# Designing an antibody Fv against MsgA

The target is the virulence protein MsgA from Salmonella typhi.

Target sequence: MFVELVYDKRNVEGLPGAREIILNELTKRVHQLFPDAQVKVKPMQANALNSDCTKTEKERLHRMLEEMFEEADMWLVAE

Starting Fv, with heavy (H:) and light (L:) chains each numbered sequentially: VH: QVQLVQSGAEVKKPGASVKVSCKAFGYTFTLSFIHWVRQAPGQGLEWVGWINANSGSTNYAQKFQGRVTMTRDTSISTAYMELSRLRSDDTAVYYCARSRVFLEYFDIWGQGTMVTVSS VL: DIQMTQSPSSVSASVGDRVTIACRASESIYSYLNWYQQRPGKAPQLLIYAASRLQSGVPSRFSGSGSGTDFTLTINSLQPEDFATYYCQQSSSAPWTFGGGTKLEIK

Predicted starting complex, target first:
């Protein structure tokens, strides 16, 4: 399984290391659902979720992403 | 409670500028974007642009590029939109609205600021 | 820019009716589609985000569906407070654009 989050990089302007922070958190949460998934992030000026998963699996990923970003104040912080 | 409170109505002449404020309450201002959306009388909603409250970075709709400036003051949790070289078709209610980082919907809206441009 | 087309531009309905409002994007926006309600003289309020997720405090008679380019807002068993203008809005790519609105009027 392959999961790539394309995210609008303007969401994190002013946060050093944001790409790595997002990748680490996304990897953790994706692996709770799909332990063998290859996880990537791609900073752009758009939002998308790219995957070879089924419709049901993609729905689970979207729900996980919403929870992840609702909790962003807990994990999207500079070290 | 979470809310956005905007400055009062403005009446301006063509060629002037207007600066509208939007003060945030009840949440961490710097973990958000402030968007500006306008609505001409009897018309739909038009996105003007946003400011990242943390970094101060902005993005403007092409139609407003060169005439709009968005700023913020994090010490008072306030965003500003300034529109210059006003014309009569800039007459509208100007809303500020919040989106949280990566949650790209407007969950909290200000009450709106009527800007009237007339000679 | 991604253009959003709403249909119909207005609809007349009675209390208790079921109403469906359509929104179409000019290119795929995946599920990055939001719905807002605007009552006369008031600011818009978020109803639905991510195509189908109800915002907290929104009655369950509201529902959203769709993905890609075609989206639907459904209101079951209309109440008097539901007579308003409804807007869809895409958040896939800036500029974040709105549909033209659908005015829901009492018959």
């Amino acid at each position: 399984m392959f999961v790539e989050l394309v995210y609008d990089k303007r969401n994190v302007e002013g946060l050093p290391g944001a790409r790595e922070i997002i990748l680490n958190e996304l990897t953790k949460r994706v692996h709770q659902l799909f332990p063998d998934a290859q996880v990537k992030v791609k900073p752009m000026q758009a939002n998308a979720l790219n995957s070879d998963c089924t419709k049901t699996e993609k729905e689970r990923l979207h729900r996980m992403l919403e929870e992840m970003f609702e909790e962003a104040d807990m994990w999207l912080v500079a070290e | 409670q979470v809310q956005l409170v905007q400055s009062g109505a403005e009446v301006k002449k063509p060629g002037a500028s207007v600066k509208v404020s939007c003060k945030a309450f009840g949440y961490t201002f710097t973990l958000s974007f402030i968007h500006w959306v306008r609505q001409a009388p009897g018309q739909g909603l038009e996105w003007v642009g946003w400011i990242n409250a943390n970094s101060g970075s902005t993005n403007y709709a092409q139609k407003f590029q060169g005439r709009v400036t968005m700023t913020r003051d994090t010490s008072i949790s306030t965003a500003y939109m300034e529109l210059s070289r006003l014309r009569s078709d800039d007459t509208a209610v100007y809303y500020c609205a919040r989106s949280r980082v990566f949650l790209e919907y407007f969950d909290i809206w200000g009450q709106g600021t009527m800007v009237t441009v007339s000679s | 820019d991604i253009q959003m087309t709403q249909s119909p531009s207005s609809v007349s309905a009675s209390v208790g009716d079921r109403v469906t409002i359509a929104c179409r994007a000019s290119e795929s926006i995946y599920s990055y589609l939001n719905w807002y309600q605007q009552r006369p003289g008031k600011a818009p309020q978020l109803l639905i985000y991510a195509a189908s997720r109800l915002q907290s405090g929104v009655p369950s008679r509201f529902s959203g569906s769709g993905s890609g380019t075609d989206f639907t807002l459904t209101i079951n068993s209309l109440q008097p407070e539901d007579f308003a203008t409804y807007y869809c809005q895409q958040s896939s790519s800036a500029p974040w654009t709105f549909g033209g609105g659908t005015k829901l009027e009492i018959k």

Every structure here is computed, and every effect on binding is a judgment drawn from how a structure prediction model scores the interface, with nothing measured.

## 1. Neighbouring serines in CDR-L3

What happens with valine in place of L:Ser92 and threonine in place of L:Ser93?

The variant is inferior by the score, so the starting design remains the incumbent, the design on which the next variant is built. Both substitutions add branching next to the backbone, which may restrict the loop. Neither design can be placed reliably on MsgA, however, so no contact supports that guess.

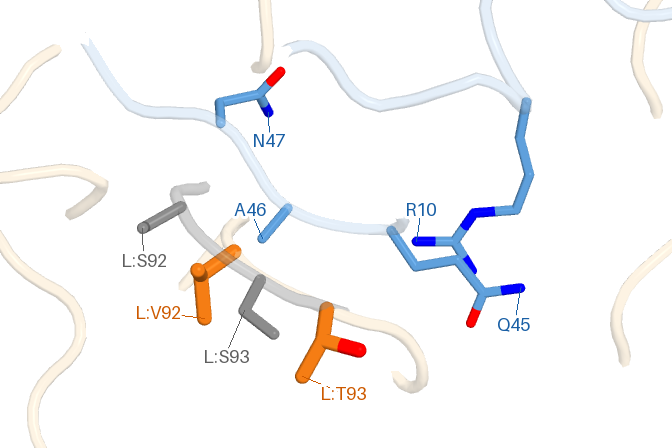
Valine and threonine in place of L:Ser92 and L:Ser93, with old side chains gray, new ones orange, and target Arg10, Gln45, Ala46 and Asn47 blue. The close-ups each come from a single predicted structure, whose polar contacts are dashed; the discussion ignores those that don't recur across predictions.

## 2. Aromatic residues in CDR-H1 and CDR-L1

How does the Fv fare with tyrosine in place of H:Phe33 and isoleucine in place of L:Tyr32?

By the score it is about level with the incumbent, and neither substitution is kept. One ring gains a hydroxyl while the other gives way to an aliphatic side chain, but the binding mode stays uncertain.

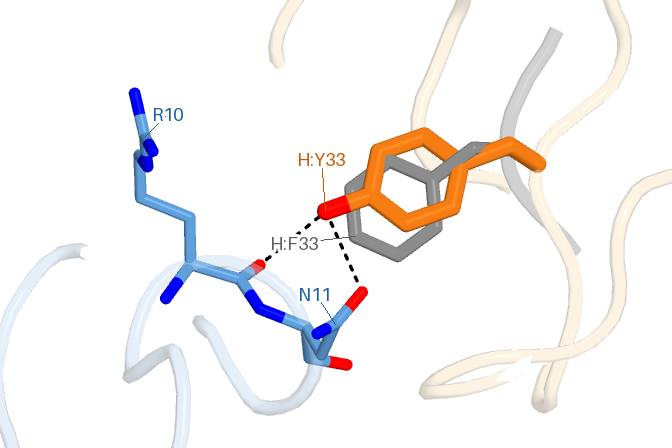
Tyrosine in place of H:Phe33, with target Arg10 and Asn11.

## 3. A ring and a hydroxyl in CDR-L3

What about tyrosine in place of L:Ser92, together with serine in place of L:Ala94?

This pair is inferior by the score and is dropped. Tyrosine offers a broad surface and serine a possible hydrogen bond, yet the Fv still has no dependable placement from which to explain the result.

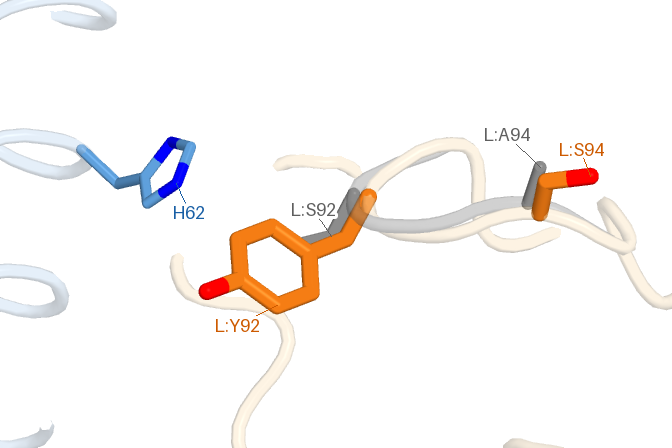
Tyrosine in place of L:Ser92 and serine in place of L:Ala94, with target His62 and the old binder laid onto the new pose.

## 4. Aliphatic side chains in CDR-H3 and CDR-L3

What follows from valine in place of H:Phe102 and leucine in place of L:Ser92?

The score marks the variant as inferior, and the incumbent stays. The pose is again unresolved. Valine, tyrosine and leucine at L:92 have now each appeared in an inferior variant, which hints that serine suits the loop, although a second substitution always shares the suspicion.

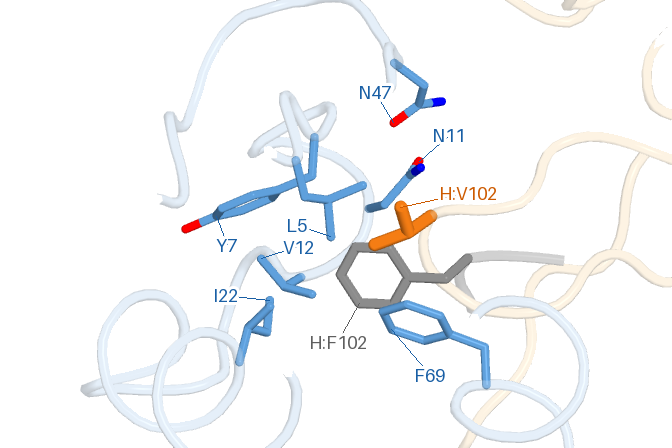
Valine in place of H:Phe102, with target residues including Tyr7, Asn11, Val12, Ile22 and Phe69.

## 5. Smaller hydrophobic residues in CDR-H3 and CDR-L1

What is the effect of leucine in place of H:Phe106 and valine in place of L:Ile29?

The score is essentially unchanged, so the starting design is retained. Each substitution trims a hydrophobic side chain, and neither new residue keeps a consistent contact with MsgA, which may be why the pair matters so little.

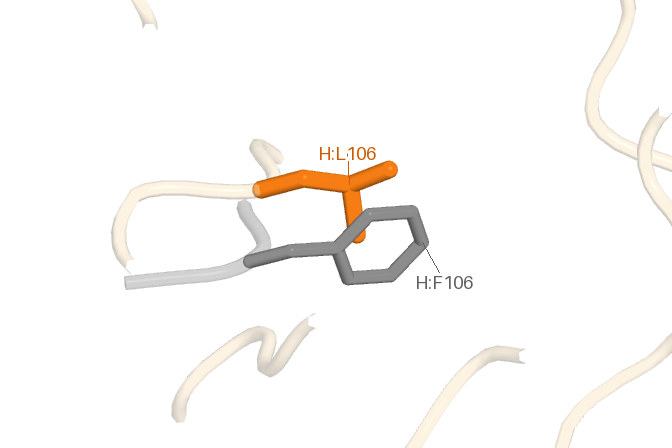
Leucine in place of H:Phe106, with no target residue near enough to draw.

## 6. Polar groups in CDR-H2 and CDR-L1

How do glutamate in place of H:Asn59 and phenylalanine in place of L:Tyr30 compare with the originals?

The two designs are roughly tied by the score, and the pair is left behind. Adding a negative charge to one loop and removing a hydroxyl from another leaves the Fv's position on the target in doubt.

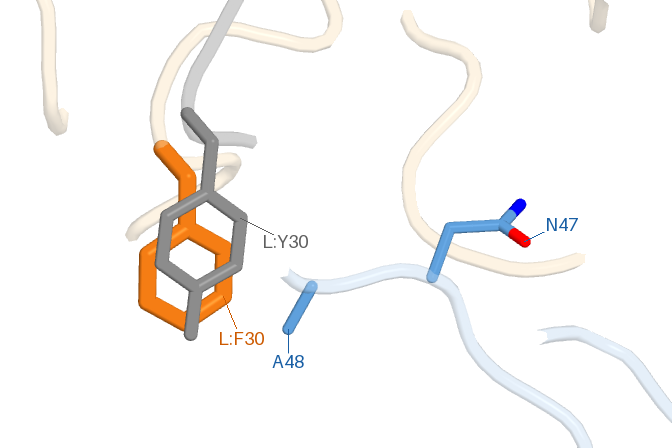
Phenylalanine in place of L:Tyr30, with target Asn47 and Ala48.

## 7. Heavy-chain phenylalanines

What if tyrosine in place of H:Phe33 comes with leucine in place of H:Phe102?

The result is inferior by the score, and the incumbent holds. There is no trustworthy pose to consult. The same tyrosine was part of the neutral pair in variant 2, so suspicion leans toward the loss of H:Phe102, though the differing partners prevent a firm conclusion.

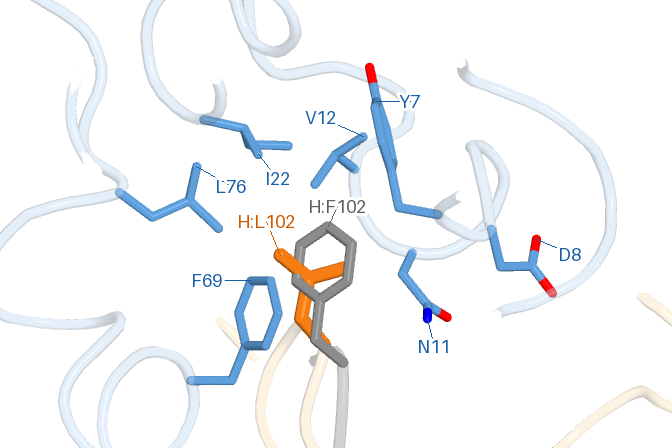
Leucine in place of H:Phe102, with target residues including Tyr7, Val12, Ile22 and Phe69.

## 8. Polar residues in CDR-H2 and CDR-L1

What comes of histidine in place of H:Asn52 and glutamine in place of L:Tyr32?

This variant is superior by the score and becomes the incumbent, carrying both substitutions forward. The complex now has a pose clear enough to read. H:His52 hydrogen bonds to the backbone of target Arg10 and Asn11, and rests against target Asn11 and Glu13, where a helix runs into a loop.

A helix end often exposes backbone groups, and histidine can meet them with a ring nitrogen while offering a flat face for packing. L:Gln32 makes no lasting contact, so the histidine is the easier explanation, but the variant does not separate the two.

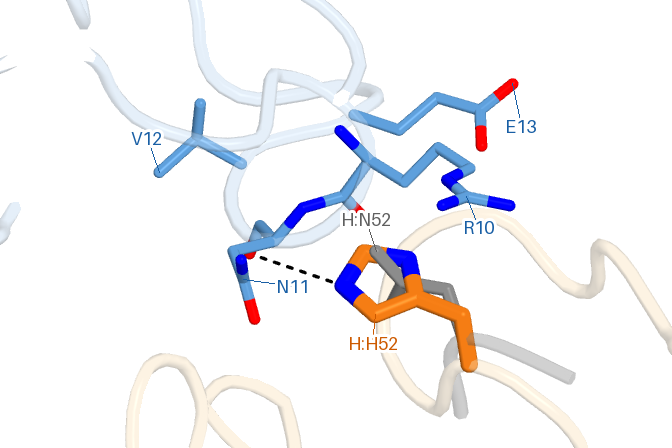
Histidine in place of H:Asn52, with target Arg10, Asn11, Val12 and Glu13.

## 9. Larger side chains in CDR-H2

How does the design respond to tyrosine in place of H:His52 and asparagine in place of H:Ser55?

It is far inferior by the score, and both substitutions are discarded. In the incumbent, H:His52 bonds to the target backbone while H:Ser55 lies against target Glu13 and hydrogen bonds to it. The variant loses its well-defined pose altogether. Both replacements are larger and move their polar atoms outward, so either could plausibly spoil a close fit.

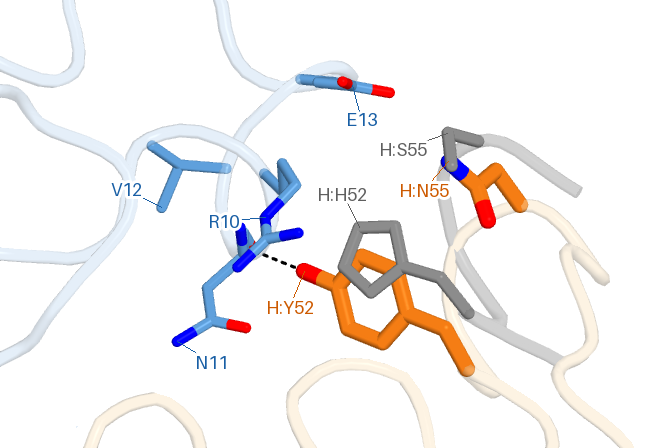
Tyrosine in place of H:His52 and asparagine in place of H:Ser55, with target Arg10 through Glu13.

## 10. Tyrosines in CDR-H3 and CDR-L1

Where does the design stand with tyrosine in place of H:Glu104 and the original tyrosine in place of L:Gln32?

By the score it is superior, and it takes over as incumbent. H:Glu104 hydrogen bonded to target Asn47, whereas H:Tyr104 bonds to target Asn11. Unlike the glutamine, L:Tyr32 engages MsgA, hydrogen bonding to His62 and lying against His62 and Glu66.

The pose also shifts. H:Trp50 meets target Arg10, L:Tyr30 meets target His62, and L:Ser31 hydrogen bonds to target Glu66. Meanwhile H:Thr28 loses its bond to target Asp73, and H:Leu31 leaves target Asp73 and Leu76. Tyrosine's combination of ring and hydroxyl may suit these polar surfaces, but the gain belongs to the pair and the rearrangement together.

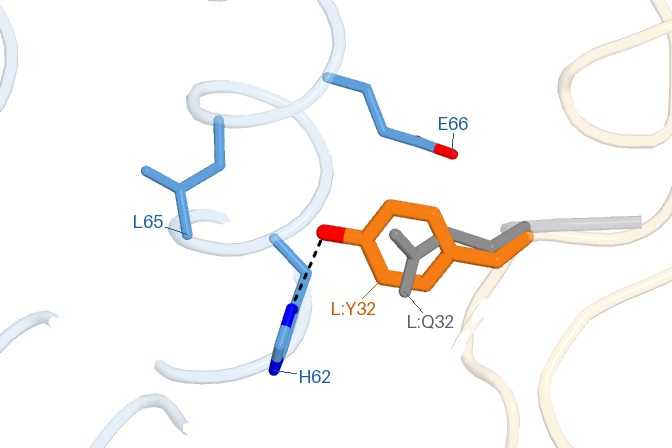
Tyrosine in place of L:Gln32, with target His62, Leu65 and Glu66 and the old binder laid onto the new pose.

## 11. Small hydroxyl residues in CDR-H1 and CDR-L1

What do isoleucine in place of H:Thr30 and arginine in place of L:Ser31 do?

They give a variant that is far superior by the score, and both are carried forward. Their own contacts explain little. H:Ile30 only grazes target Leu15 and Val77, where threonine had no regular partner, and L:Arg31 gives up the serine's bond to target Glu66 without a stable replacement.

The Fv moves again, however, bringing H:Leu31 against target Ala72, Leu76 and Val77. Packing is lost between H:Trp50 and target Arg10, H:Phe102 and target Leu76, and L:Tyr30 and target His62. A reasonable inference is that covering this hydrophobic patch with CDR-H1 outweighs those losses, though either substitution could drive the move.

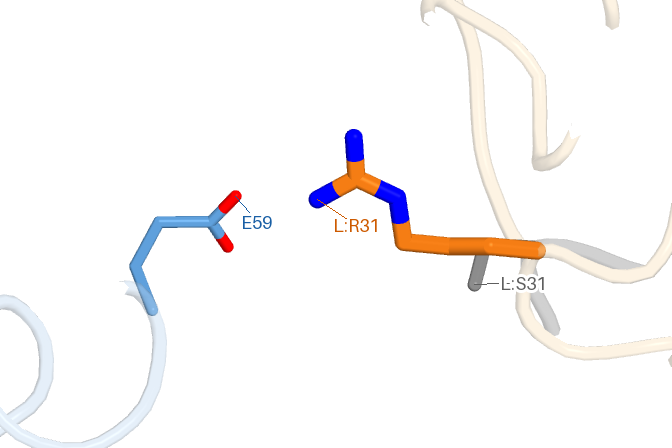
Arginine in place of L:Ser31, with target Glu59 and the old binder laid onto the new pose.

## 12. Related side chains in CDR-H3 and CDR-L2

What happens with leucine in place of H:Phe102 and lysine in place of L:Arg53?

The variant proves far inferior by the score and is set aside. It has no reliable pose, so the clues lie in the incumbent. There H:Phe102 nestles among target Tyr7, Asn11, Val12, Ile22 and Phe69, with its backbone hydrogen bonded to Asn11. L:Arg53 forms salt bridges with target Glu59 and Glu66, despite the nearby positive charge of target Arg63.

Leucine may fill that largely hydrophobic pocket less well than a flat ring. Lysine keeps the charge but lacks arginine's broad hydrogen-bonding group. Either loss could matter, even though both substitutions look conservative.

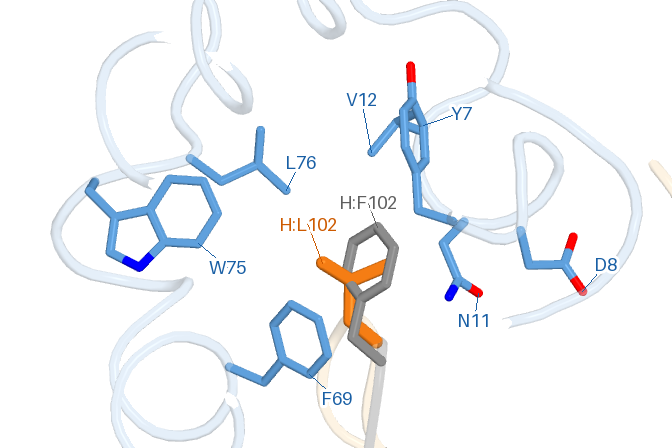
Leucine in place of H:Phe102, with target residues including Tyr7, Asn11, Val12, Phe69 and Trp75.

## 13. The base of CDR-H3

How does the Fv fare with glutamate in place of H:Ser99 and leucine in place of H:Phe106?

The score rates it superior, making it the new incumbent. Neither position touches MsgA consistently, before or after, so contacts do not explain the gain. An indirect effect on the loop's shape is possible. H:Leu106 also appeared in the neutral variant 5, but with a different partner and background, so the glutamate cannot take sole credit.

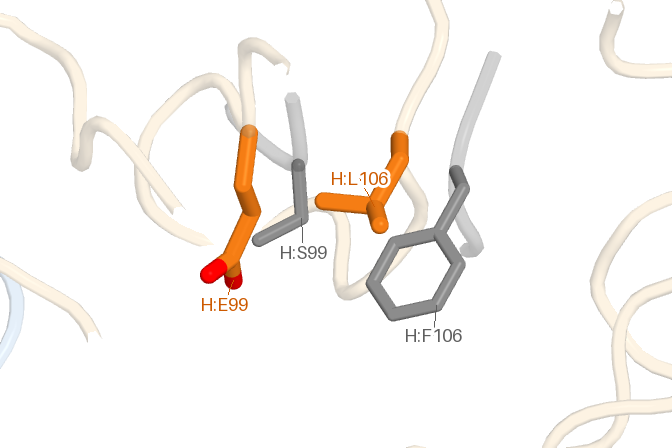
Glutamate in place of H:Ser99 and leucine in place of H:Phe106, with no target residue near enough to draw.

## 14. Rings in CDR-H2 and CDR-H3

What results from serine in place of H:His52 and leucine in place of H:Phe102?

This pair is far inferior by the score, and the incumbent stands. H:His52 had bonded to the backbone of target Asn11 and leaned on Glu13, while H:Phe102 filled its pocket and also bonded to Asn11 through its backbone. With both replaced, the placement becomes uncertain. Serine may be too short to do the histidine's work, and leucine again lacks the ring, but their shares of the damage are unknown.

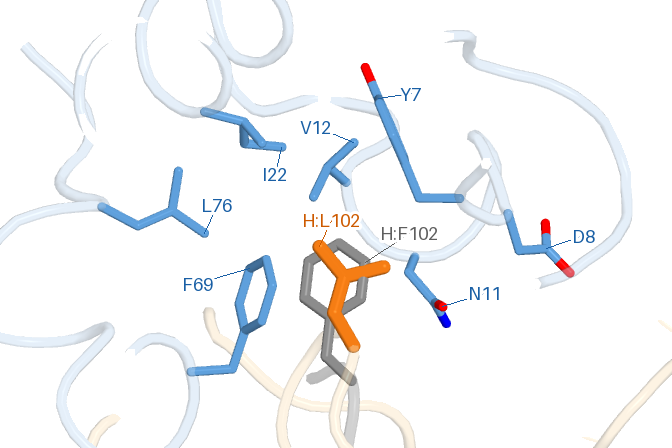
Leucine in place of H:Phe102, with target residues including Tyr7, Asn11, Ile22, Phe69 and Leu76.

## 15. Charges in CDR-H3

What about glutamate in place of H:Tyr104 and arginine in place of H:Tyr105?

By the score the variant is inferior, so both tyrosines stay. In the incumbent, H:Tyr104 now hydrogen bonds to target Asn11 and Asn47, and glutamate keeps only the Asn47 bond. H:Tyr105 merely brushes target Glu70, whereas arginine forms salt bridges with Glu66 and Glu70.

Elsewhere, H:Arg100 gains a salt bridge to target Glu70, H:Thr28 a hydrogen bond to target Asp73, and L:Tyr32 one to the backbone of target Asn47. L:Arg53 loses its bridge to target Glu66. Charged groups pay a price for shedding water, so the new pairings may not repay what is lost at Asn11 and L:Arg53.

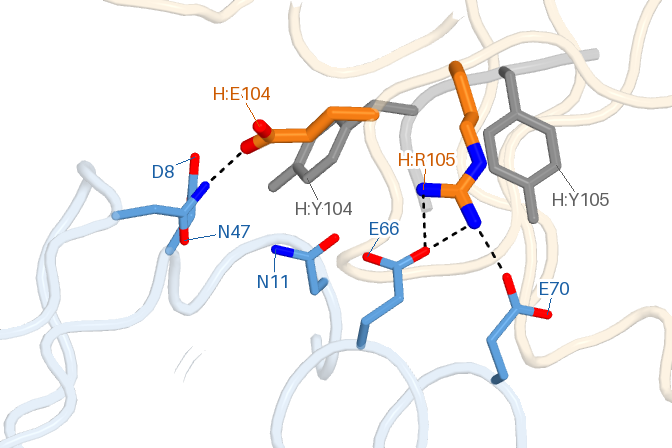
Glutamate in place of H:Tyr104 and arginine in place of H:Tyr105, with target Asp8, Asn11, Asn47, Glu66 and Glu70.

## The resulting design and what MsgA asks of a binder

The best design is variant 13, which is far superior to the start by the score and has a confidently predicted interface. It differs from the start by H:Ile30, H:His52, H:Glu99, H:Tyr104, H:Leu106 and L:Arg31.

Final sequence: VH: QVQLVQSGAEVKKPGASVKVSCKAFGYTFILSFIHWVRQAPGQGLEWVGWIHANSGSTNYAQKFQGRVTMTRDTSISTAYMELSRLRSDDTAVYYCARERVFLYYLDIWGQGTMVTVSS VL: DIQMTQSPSSVSASVGDRVTIACRASESIYRYLNWYQQRPGKAPQLLIYAASRLQSGVPSRFSGSGSGTDFTLTINSLQPEDFATYYCQQSSSAPWTFGGGTKLEIK

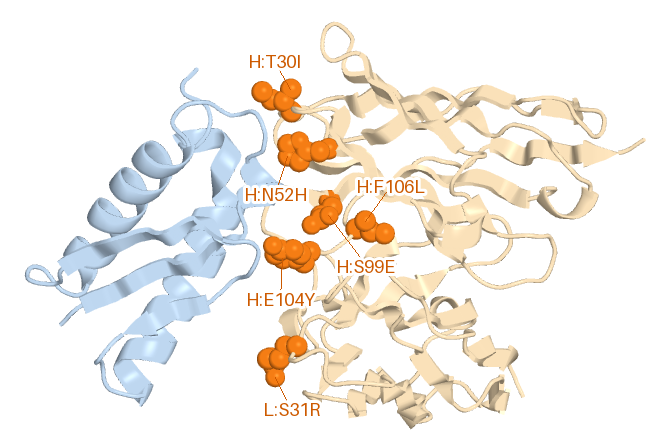
The whole final complex, with MsgA pale blue, the Fv pale orange and the side chains that differ from the start as orange spheres.

The predictions favor a heavy chain gathered around target Asn11, which H:Phe33, H:His52, H:Val101, H:Phe102 and H:Tyr104 all contact. In CDR-H3, they favor an aromatic ring at H:102 for the pocket lined by target Tyr7, Val12, Ile22 and Phe69, and a tyrosine at H:104 that reaches target Asn11 and Asn47. Between them, H:Leu103 lies against target Phe69 and Glu70.

In CDR-H2, the favored design pairs histidine at H:52 with small polar residues. H:Asn54 bonds to the backbone of target Glu13 and Gly14, while H:Ser55 and H:Ser57 bond to Glu13. In CDR-H1, aliphatic H:Ile30 and H:Leu31 cover the patch around target Leu76 and Val77. The light chain meets acidic helix residues, with a salt bridge from L:Arg53 to target Glu66 and a hydrogen bond from framework L:Tyr49 to target Glu70.

The predictions disfavor smaller aliphatic residues at H:102, tyrosine or serine at H:52, and a charged pair at H:104 and H:105, even when it adds salt bridges. Each preference rests on paired substitutions, and the most consistent is to keep H:Phe102, since every variant that replaces it is inferior by the score.